# Editing a nanobody against a Brassica LSM domain-containing protein

The target, an LSM domain-containing protein from Brassica: MSTGEKFELGVALKGKRMCVTTNKGSSYQGILEQITDCACHGASLLLRDGTMQYFLAFSDIKEMKEEVELEETLLDVDTEIDQ

The starting nanobody and first baseline, numbered sequentially along its chain: QVQLQESGGGLVQAGGSLRLSCTVSGRVLSDDVLGWFRQAAGKGREFVAAMTWSGGLIYHTDSVKGRFTISKDSAKNTMYLQMNSLKPEDTAVYYCAHAEDSVIAFGAESYDNWGQGTQVTVSS

In silico complex, binder last:
């Protein structure tokens, strides 16, 4: 993903739950709290997953996307879980 | 395998400055994270600042932004914490820490190797 694509997606997803895959292949999930762009370190993002916080450079991000559960699975479970 | 040793702690008056050093031995890759934590008496270890060894990512916790600066000297295999405008609440044992991950985590449990700590005491 280009830096511009990451910025556009980050603006769209601020406050929402994300999944980020690093260039090393590691995955991180959490709420996107902040996107920063500073001349000193370039563009970065801050994720929160409960009490855990992670700070990642855009240059280390291979892929980023909204974390979304499958709707068909939720519909099946909702019918039975309301009991 | 990675070994860390802090130095530079001491007693200083409020408003003063100190520079902590963390000498690193063993194999540290450019994406590895080195950071500073502190532990006040009776408290857990609190994240202060961290950087990737390459210098490509740097983060300081909000309570120290503008006062503390993390840096490194690759030729000396040493990480530094320049602490300016010190306050009594900065009093703690300061630890350097290392993780083999390129993501800066704020939790102490994410770091694999630790130094022995150096005491910083800020008098009012």
């Amino acid at each position: 993903m280009s830096t511009g694509e990451k910025f556009e997606l980050g603006v769209a997803l601020k406050g929402k739950r994300m999944c980020v895959t690093t260039n090393k292949g590691s995955s991180y999930q959490g709420i996107l709290e902040q996107i920063t762009d500073c001349a000193c370190h370039g563009a970065s993002l801050l994720l929160r997953d409960g009490t855990m916080q992670y700070f990642l450079a855009f240059s280390d991000i291979k892929e980023m996307k909204e974390e979304v559960e499958l709707e068909e699975t939720l519909l099946d479970v909702d019918t039975e879980i309301d009991q | 395998q990675v070994q860390l040793q802090e130095s530079g702690g001491g007693l200083v008056q409020a408003g003063g400055s100190l520079r902590l050093s963390c000498t690193v031995s063993g194999r540290v890759l450019s994406d590895d994270v080195l950071g500073w934590f502190r532990q006040a008496a009776g408290k857990g270890r609190e994240f202060v600042a961290a950087m990737t060894w390459s210098g490509g990512l740097i983060y300081h916790t909000d309570s120290v932004k503008g006062r503390f600066t993390i840096s490194k000297d690759s030729a000396k295999n040493t990480m530094y914490l320049q602490m300016n405008s010190l306050k009594p609440e900065d009093t703690a044992v300061y630890y350097c820490a290392h993780a083999e991950d390129s993501v800066i985590a704020f939790g102490a449990e994410s770091y694999d190797n630790w130094g022995q700590g150096t005491q910083v005491t800020v008098s009012s």

All structures and binding effects here are computed predictions, not measurements.

1. Can you tell me whether Ile58Pro improves or worsens binding? Prediction: worsens it. The binder's Ile58, in CDR2, rests against target His41, and with proline the complex cannot be modelled reliably. Proline restricts the backbone, which may be costly in this starting design. The edit is dropped.

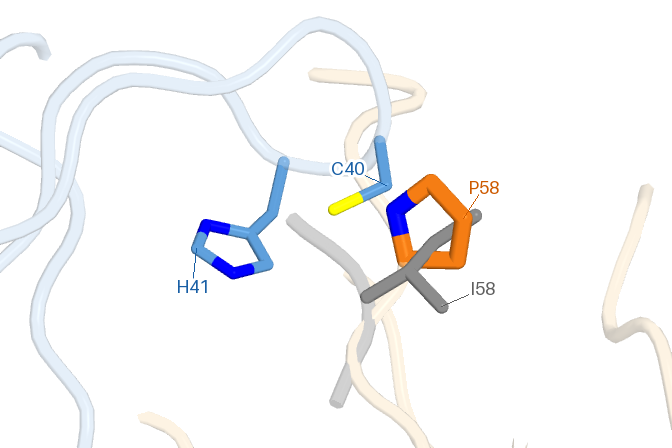
Ile58Pro near target Cys40 and His41, with the old side chain gray, the new one orange and target residues blue. Dashes in these pictures mark polar contacts in a single prediction; only those that persist from model to model count as bonds in the text.

2. Does Ser102Asp damage the interface? Prediction: yes, binding likely suffers. Ser102, in CDR3, hydrogen-bonds to target Asp60, while the variant has no dependable placement. Putting one carboxylate beside another plausibly trades that bond for repulsion, and serine stays.

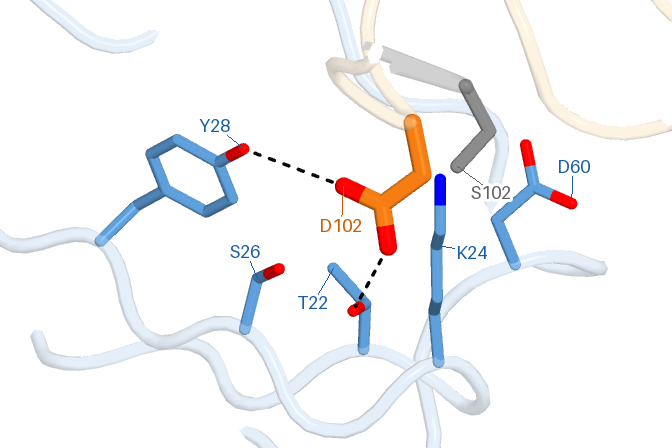
Ser102Asp with target Lys24, Ser26, Tyr28 and Asp60.

3. Does the nanobody bind better with Gly56Glu + Leu57Phe + Ile104Leu? Prediction: no, far worse. In CDR2, Gly56 grazes target His41 and Leu57 lies against target Phe55, Leu56 and Ala57. In CDR3, Ile104 meets target Phe55 through both packing and a backbone hydrogen bond. The variant's position is uncertain and no single edit can be blamed, so the baseline stands.

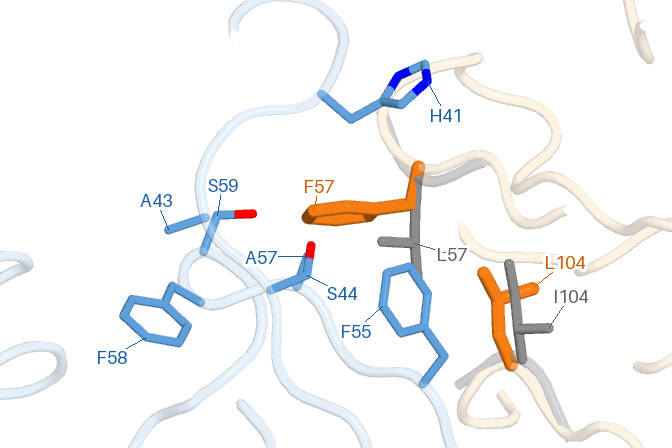
Leu57Phe and Ile104Leu near target His41, Phe55 and Ala57, with the variant laid onto the baseline's pose.

4. Does Gly55Leu + Leu57Phe favour binding or disfavour it? Prediction: strongly disfavours it. The binder's Gly55 only brushes target His41, beside the patch that Leu57 covers. Both edits add bulk to CDR2, and no reliable complex emerges. Crowding or a lost glycine conformation could be responsible. Neither edit is kept.

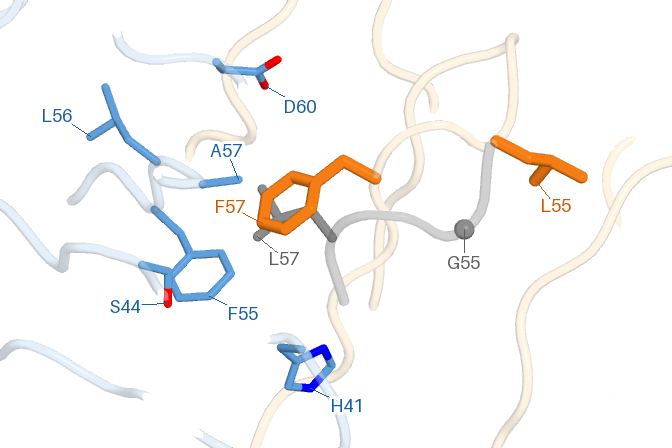
Gly55Leu and Leu57Phe near target His41, Phe55, Leu56 and Ala57.

5. Does Val103Leu + Ile104Leu + Glu109Asp make a better or a worse binder? Prediction: a much worse one. In the baseline's CDR3, Val103 nestles against target Tyr28, Tyr54 and Leu56, Ile104 pairs with target Phe55, and Glu109 touches target Met52. The variant finds no convincing fit and is discarded. Valine and isoleucine favour extended backbones, so leucines may suit this strand pairing less well, though the edits are not separated.

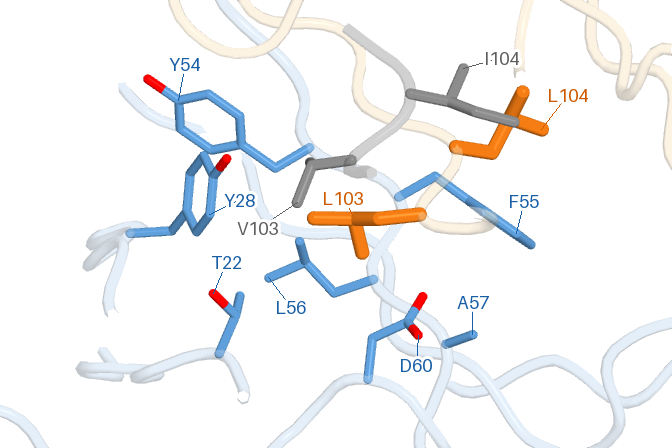
Val103Leu and Ile104Leu with target Tyr28, Tyr54, Phe55 and Leu56.

6. Can you tell me whether Ala99Arg + Glu109Val improves or worsens binding? Prediction: improves it greatly. Ala99 has no stable contact, whereas arginine reaches from CDR3 to hydrogen-bond with target Tyr28. Val109 keeps the contact with target Met52, now without a charge against that greasy side chain. The binder's Asp101 also gains a hydrogen bond to target Ser26, and its Phe106 gains contact with target Phe55. The pair becomes the baseline.

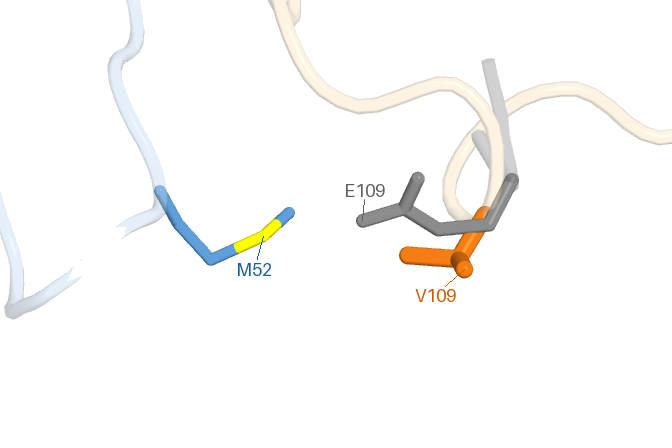
Glu109Val beside target Met52.

7. Would Phe106Tyr damage the interface? Prediction: yes, binding likely suffers badly. Phe106 sits against target Leu46, Gln53 and Phe55, and its backbone hydrogen-bonds to that of Gln53. With tyrosine, the binder can no longer be placed with confidence. The added hydroxyl may lack room or a partner on this largely nonpolar patch. The baseline is unchanged.

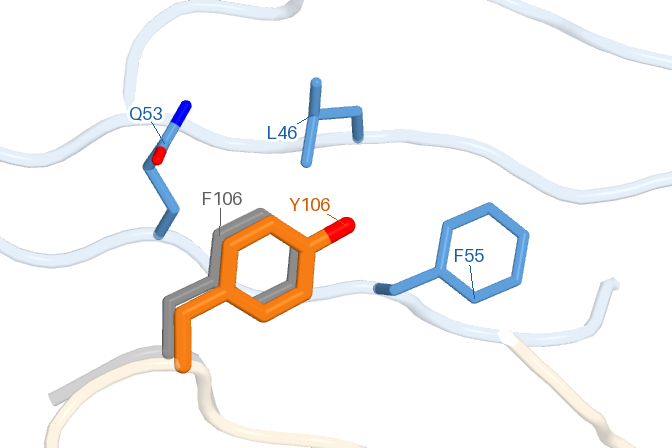
Phe106Tyr with target Leu46, Gln53 and Phe55.

8. Does the nanobody bind better with Ser102Lys? Prediction: no, worse. Lysine touches target Asp60, but serine's hydrogen bond is gone and no salt bridge replaces it. The binder's Asp31 also loses target Lys24, and its Asp101 loses the bond to target Ser26. A short hydroxyl seems to fit here better than either charge, so Ser102 remains.

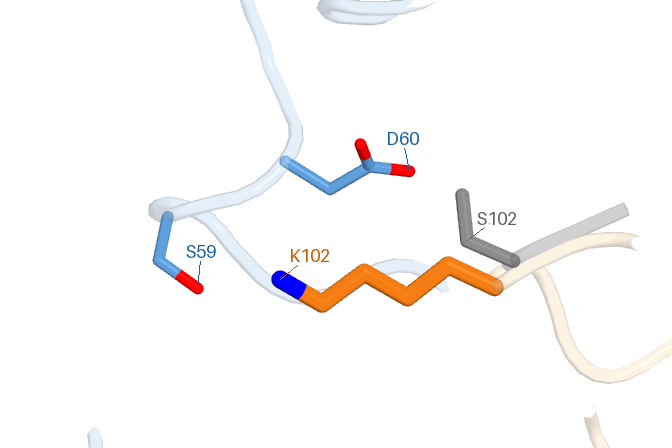
Ser102Lys beside target Ser59 and Asp60.

9. Does Arg99Ser favour binding or disfavour it? Prediction: disfavours it. Arginine's hydrogen bond to target Tyr28 disappears, and serine makes no lasting contact, probably because it is too short. This suggests that arginine contributes to the gain in variant 6, and it stays.

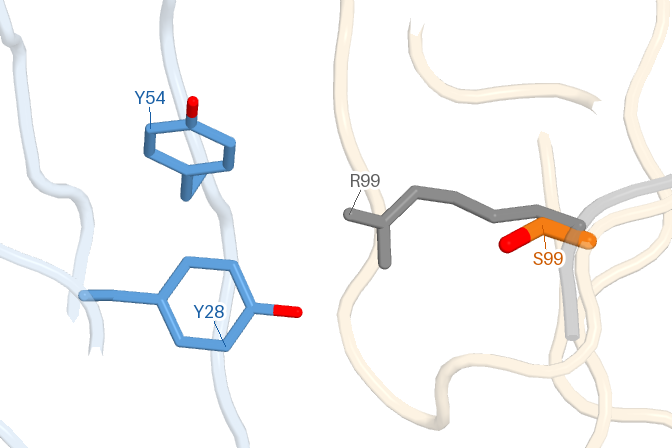
Arg99Ser near target Tyr28 and Tyr54.

10. Could you assess whether Ile58Pro + Ala105Pro + Phe106Met makes a better or a worse binder? Prediction: a far worse one. Pro58 settles against target Cys40 and His41, and Pro105 touches target Tyr54 as alanine does. Met106 keeps the backbone bond and packing with target Gln53 but lacks phenylalanine's contacts with target Leu46 and Phe55. Proline at 105 might distort the paired stretch of CDR3, although it is not tested alone. The set is dropped.

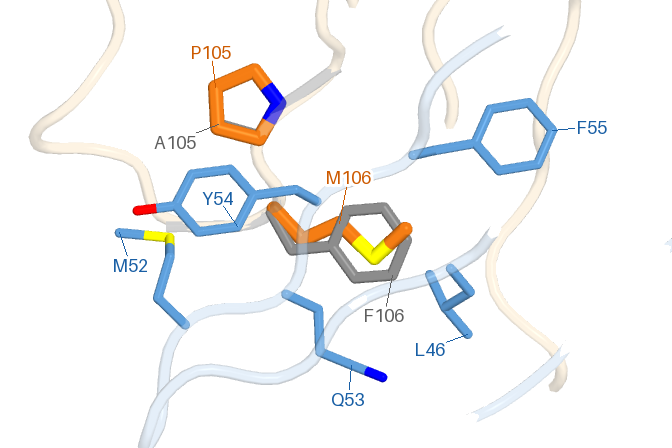
Ala105Pro and Phe106Met with target Leu46, Gln53, Tyr54 and Phe55.

11. Does Asp101Leu + Ser102Asp + Ser110Glu improve or worsen binding? Prediction: worsens it sharply. Leucine cannot make Asp101's hydrogen bonds to target Ser26 and Tyr28. Asp102 touches target Lys24 but brings its negative charge close to target Asp60, where serine has a hydrogen bond. Glu110 gains contact with target Met52 and a hydrogen bond to target Tyr54, apparently too little to compensate. None is carried forward.

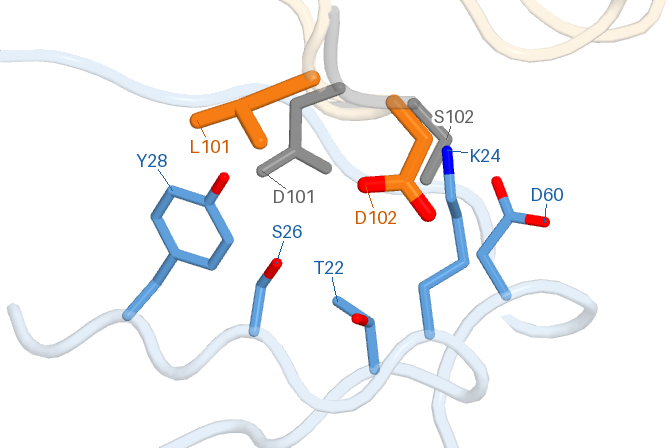
Asp101Leu and Ser102Asp with target Lys24, Ser26, Tyr28 and Asp60.

12. Would you be able to tell me whether Leu57Thr + Ile58Leu + Tyr59Phe damages the interface? Prediction: yes, binding likely suffers. Thr57 still reaches target Phe55 and Ala57 but loses target Leu56. Leu58, like isoleucine, only skims the target, and Phe59 keeps tyrosine's contact with target Phe55. The binder's Asp101 gains packing against target Tyr28. Thinner hydrophobic cover at 57 is a possible cause of the decline, and the baseline holds.

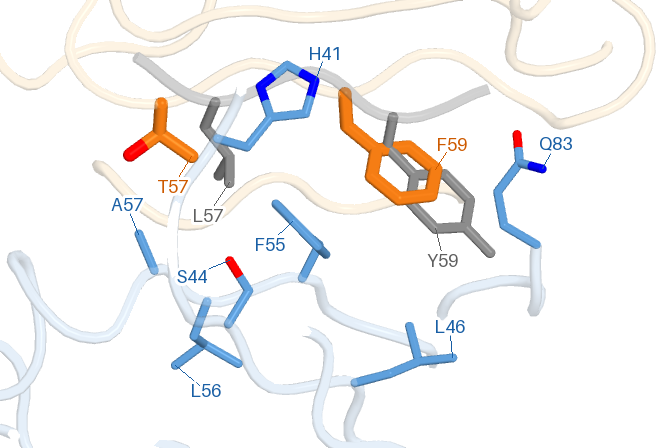
Leu57Thr and Tyr59Phe near target Phe55, Leu56 and Ala57.

13. Does the nanobody bind better with Asp31Asn + Ala105Trp? Prediction: no, much worse. Asp31, in CDR1, lies against target Lys24, and Ala105 against target Tyr54. The variant yields no trustworthy arrangement. Losing the charge beside lysine could matter, as could forcing tryptophan into alanine's space. Both edits are set aside.

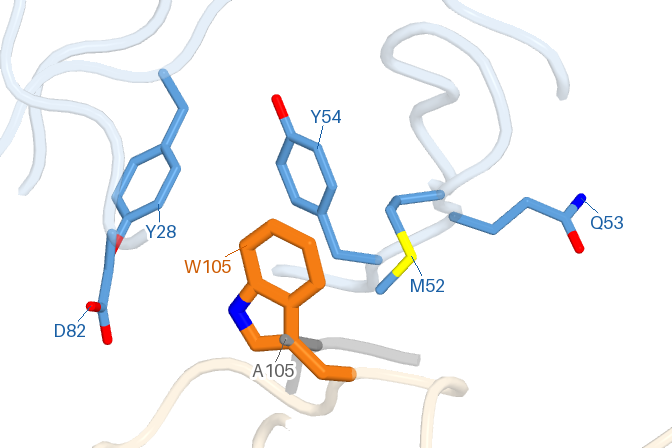
Ala105Trp near target Tyr28, Met52, Gln53 and Tyr54.

14. Does Ile58Tyr favour binding or disfavour it? Prediction: neither, it seems. Isoleucine makes only glancing contact with target His41 and Phe55, while tyrosine lies against target Cys40 and His41. The added contact brings no clear gain, so the baseline keeps isoleucine.

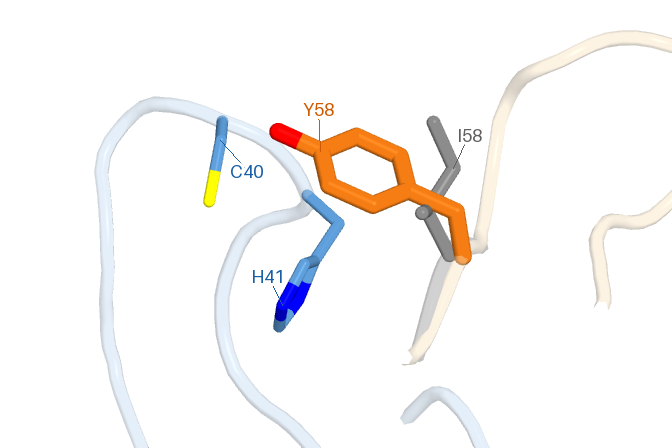
Ile58Tyr beside target Cys40 and His41.

15. Does Phe106Met alone make a better or a worse binder? Prediction: a better one. Methionine retains the backbone bond to target Gln53 and the packing against target Leu46 and Gln53. Contact with target Phe55 lapses here, as does the binder's Asp101 bond to target Ser26, so the contacts do not explain the gain. A flexible nonpolar chain may simply fit more comfortably than a ring. This becomes the baseline, and it suggests that variant 10 suffers from its other edits or their combination.

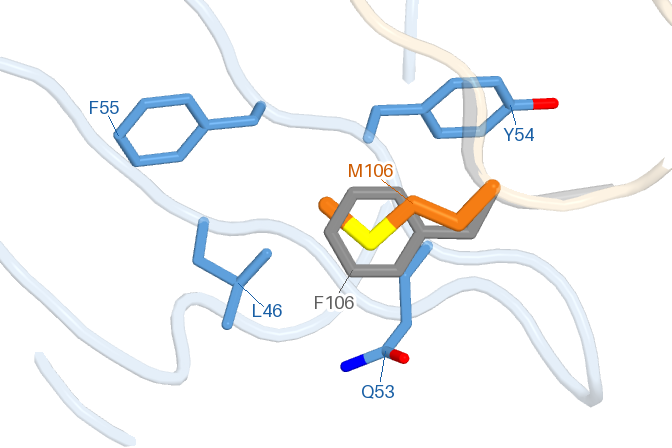
Phe106Met with target Leu46, Gln53, Tyr54 and Phe55.

16. Can you tell me whether Leu57Phe + Arg99Phe + Ser102Arg improves or worsens binding? Prediction: worsens it greatly. Phe57 adds target His41 to leucine's contacts, but Phe99 gives up the hydrogen bond to target Tyr28, and Arg102 touches target Asp60 without serine's bond. Elsewhere in the binder, Asp101 regains target Ser26 and Val109 gains packing with target Met52, while Asp31 loses its salt bridge to target Lys24. The polar losses probably outweigh the gains, and the variant is dropped.

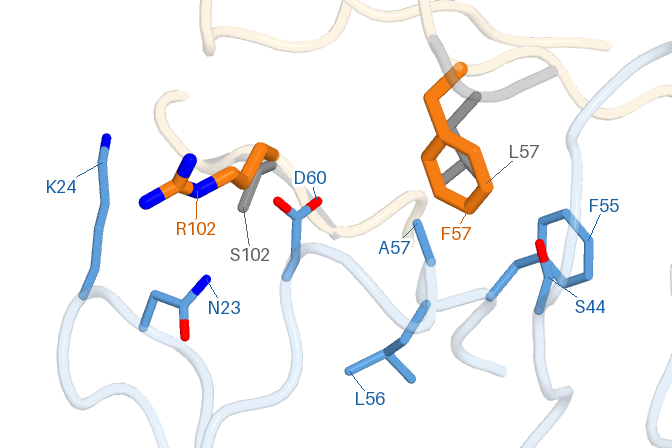
Leu57Phe and Ser102Arg with target Lys24, Phe55, Leu56, Ala57 and Asp60.

17. Does Val33Ile + Ile58Pro + Ser110Gly damage the interface? Prediction: no, it likely benefits binding. Pro58 extends isoleucine's contact with target His41 to target Cys40. Position 33, in CDR1, has no persistent contact before or after, and position 110 still only brushes target Met52. The binder's Asp32 gains a salt bridge to target Lys24, and its Asp101 bonds to target Ser26 again. All three edits enter the baseline. None can take sole credit, and given variant 1, proline's effect seems to depend on the surrounding sequence.

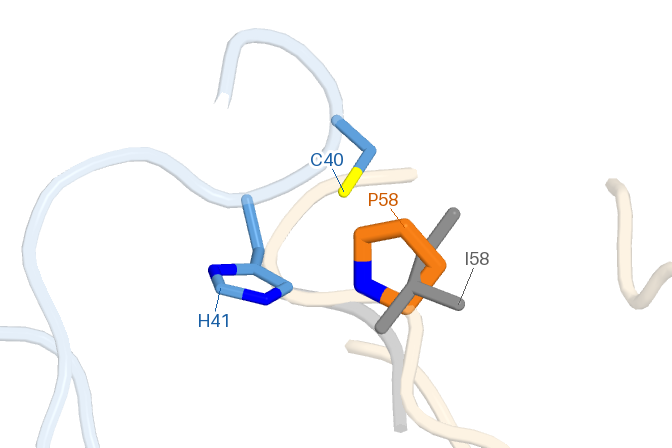
Ile58Pro beside target Cys40 and His41.

18. Does the nanobody bind better with Val109Ser? Prediction: no, about the same. Both side chains make only marginal contact with target Met52, so valine's hydrophobicity appears to matter little in this baseline. Valine stays.

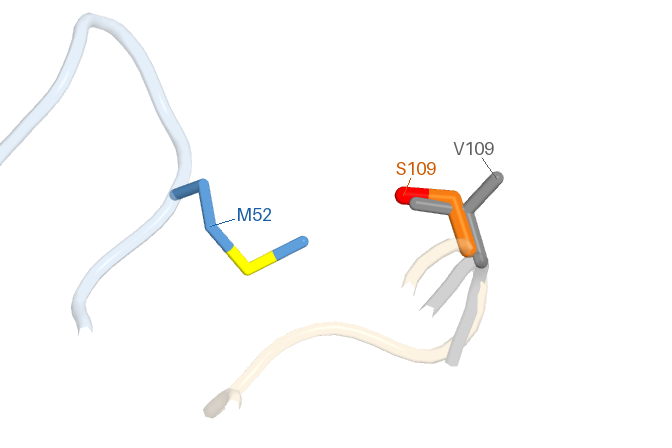
Val109Ser beside target Met52.

The best design overall is variant 17, which carries Val33Ile + Ile58Pro + Ala99Arg + Phe106Met + Glu109Val + Ser110Gly. It is predicted to bind far better than the starting nanobody, with a confidently modelled interface.

Its sequence: QVQLQESGGGLVQAGGSLRLSCTVSGRVLSDDILGWFRQAAGKGREFVAAMTWSGGLPYHTDSVKGRFTISKDSAKNTMYLQMNSLKPEDTAVYYCAHREDSVIAMGAVGYDNWGQGTQVTVSS

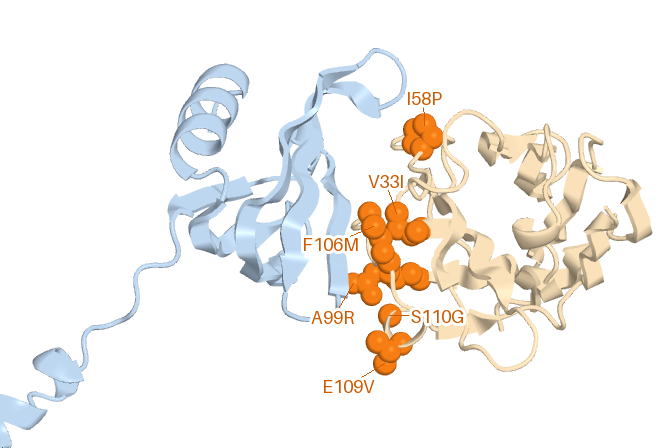
The whole final complex, with the target pale blue, the binder pale orange and side chains that differ from the start as orange spheres.

The predictions favour a binder whose CDR3 pairs with the target strand at Gln53 and Phe55, through the backbones of Met106 and Ile104. Nonpolar side chains of modest size suit this stretch: Val103 against target Tyr28, Tyr54 and Leu56, Ala105 against target Met52 and Tyr54, and Met106 against target Leu46, Gln53 and, in the final model, Phe55. In CDR2, Leu57 and Tyr59 also cover target Phe55, while Pro58 meets target Cys40 and His41.

Around that core, the predictions favour specific polar partners: a long Arg99 for target Tyr28, Asp101 for target Ser26 and Tyr28, a small Ser102 for target Asp60, and Asp31 and Asp32 for target Lys24. Position 109 accepts valine or serine, and position 58 depends on context.

They disfavour either charge at binder position 102, shortening Arg99 to serine and placing tyrosine at 106. Phenylalanine at 57, leucine at 103 or 104, and proline or tryptophan at 105 also warrant caution, though these appear only in combinations.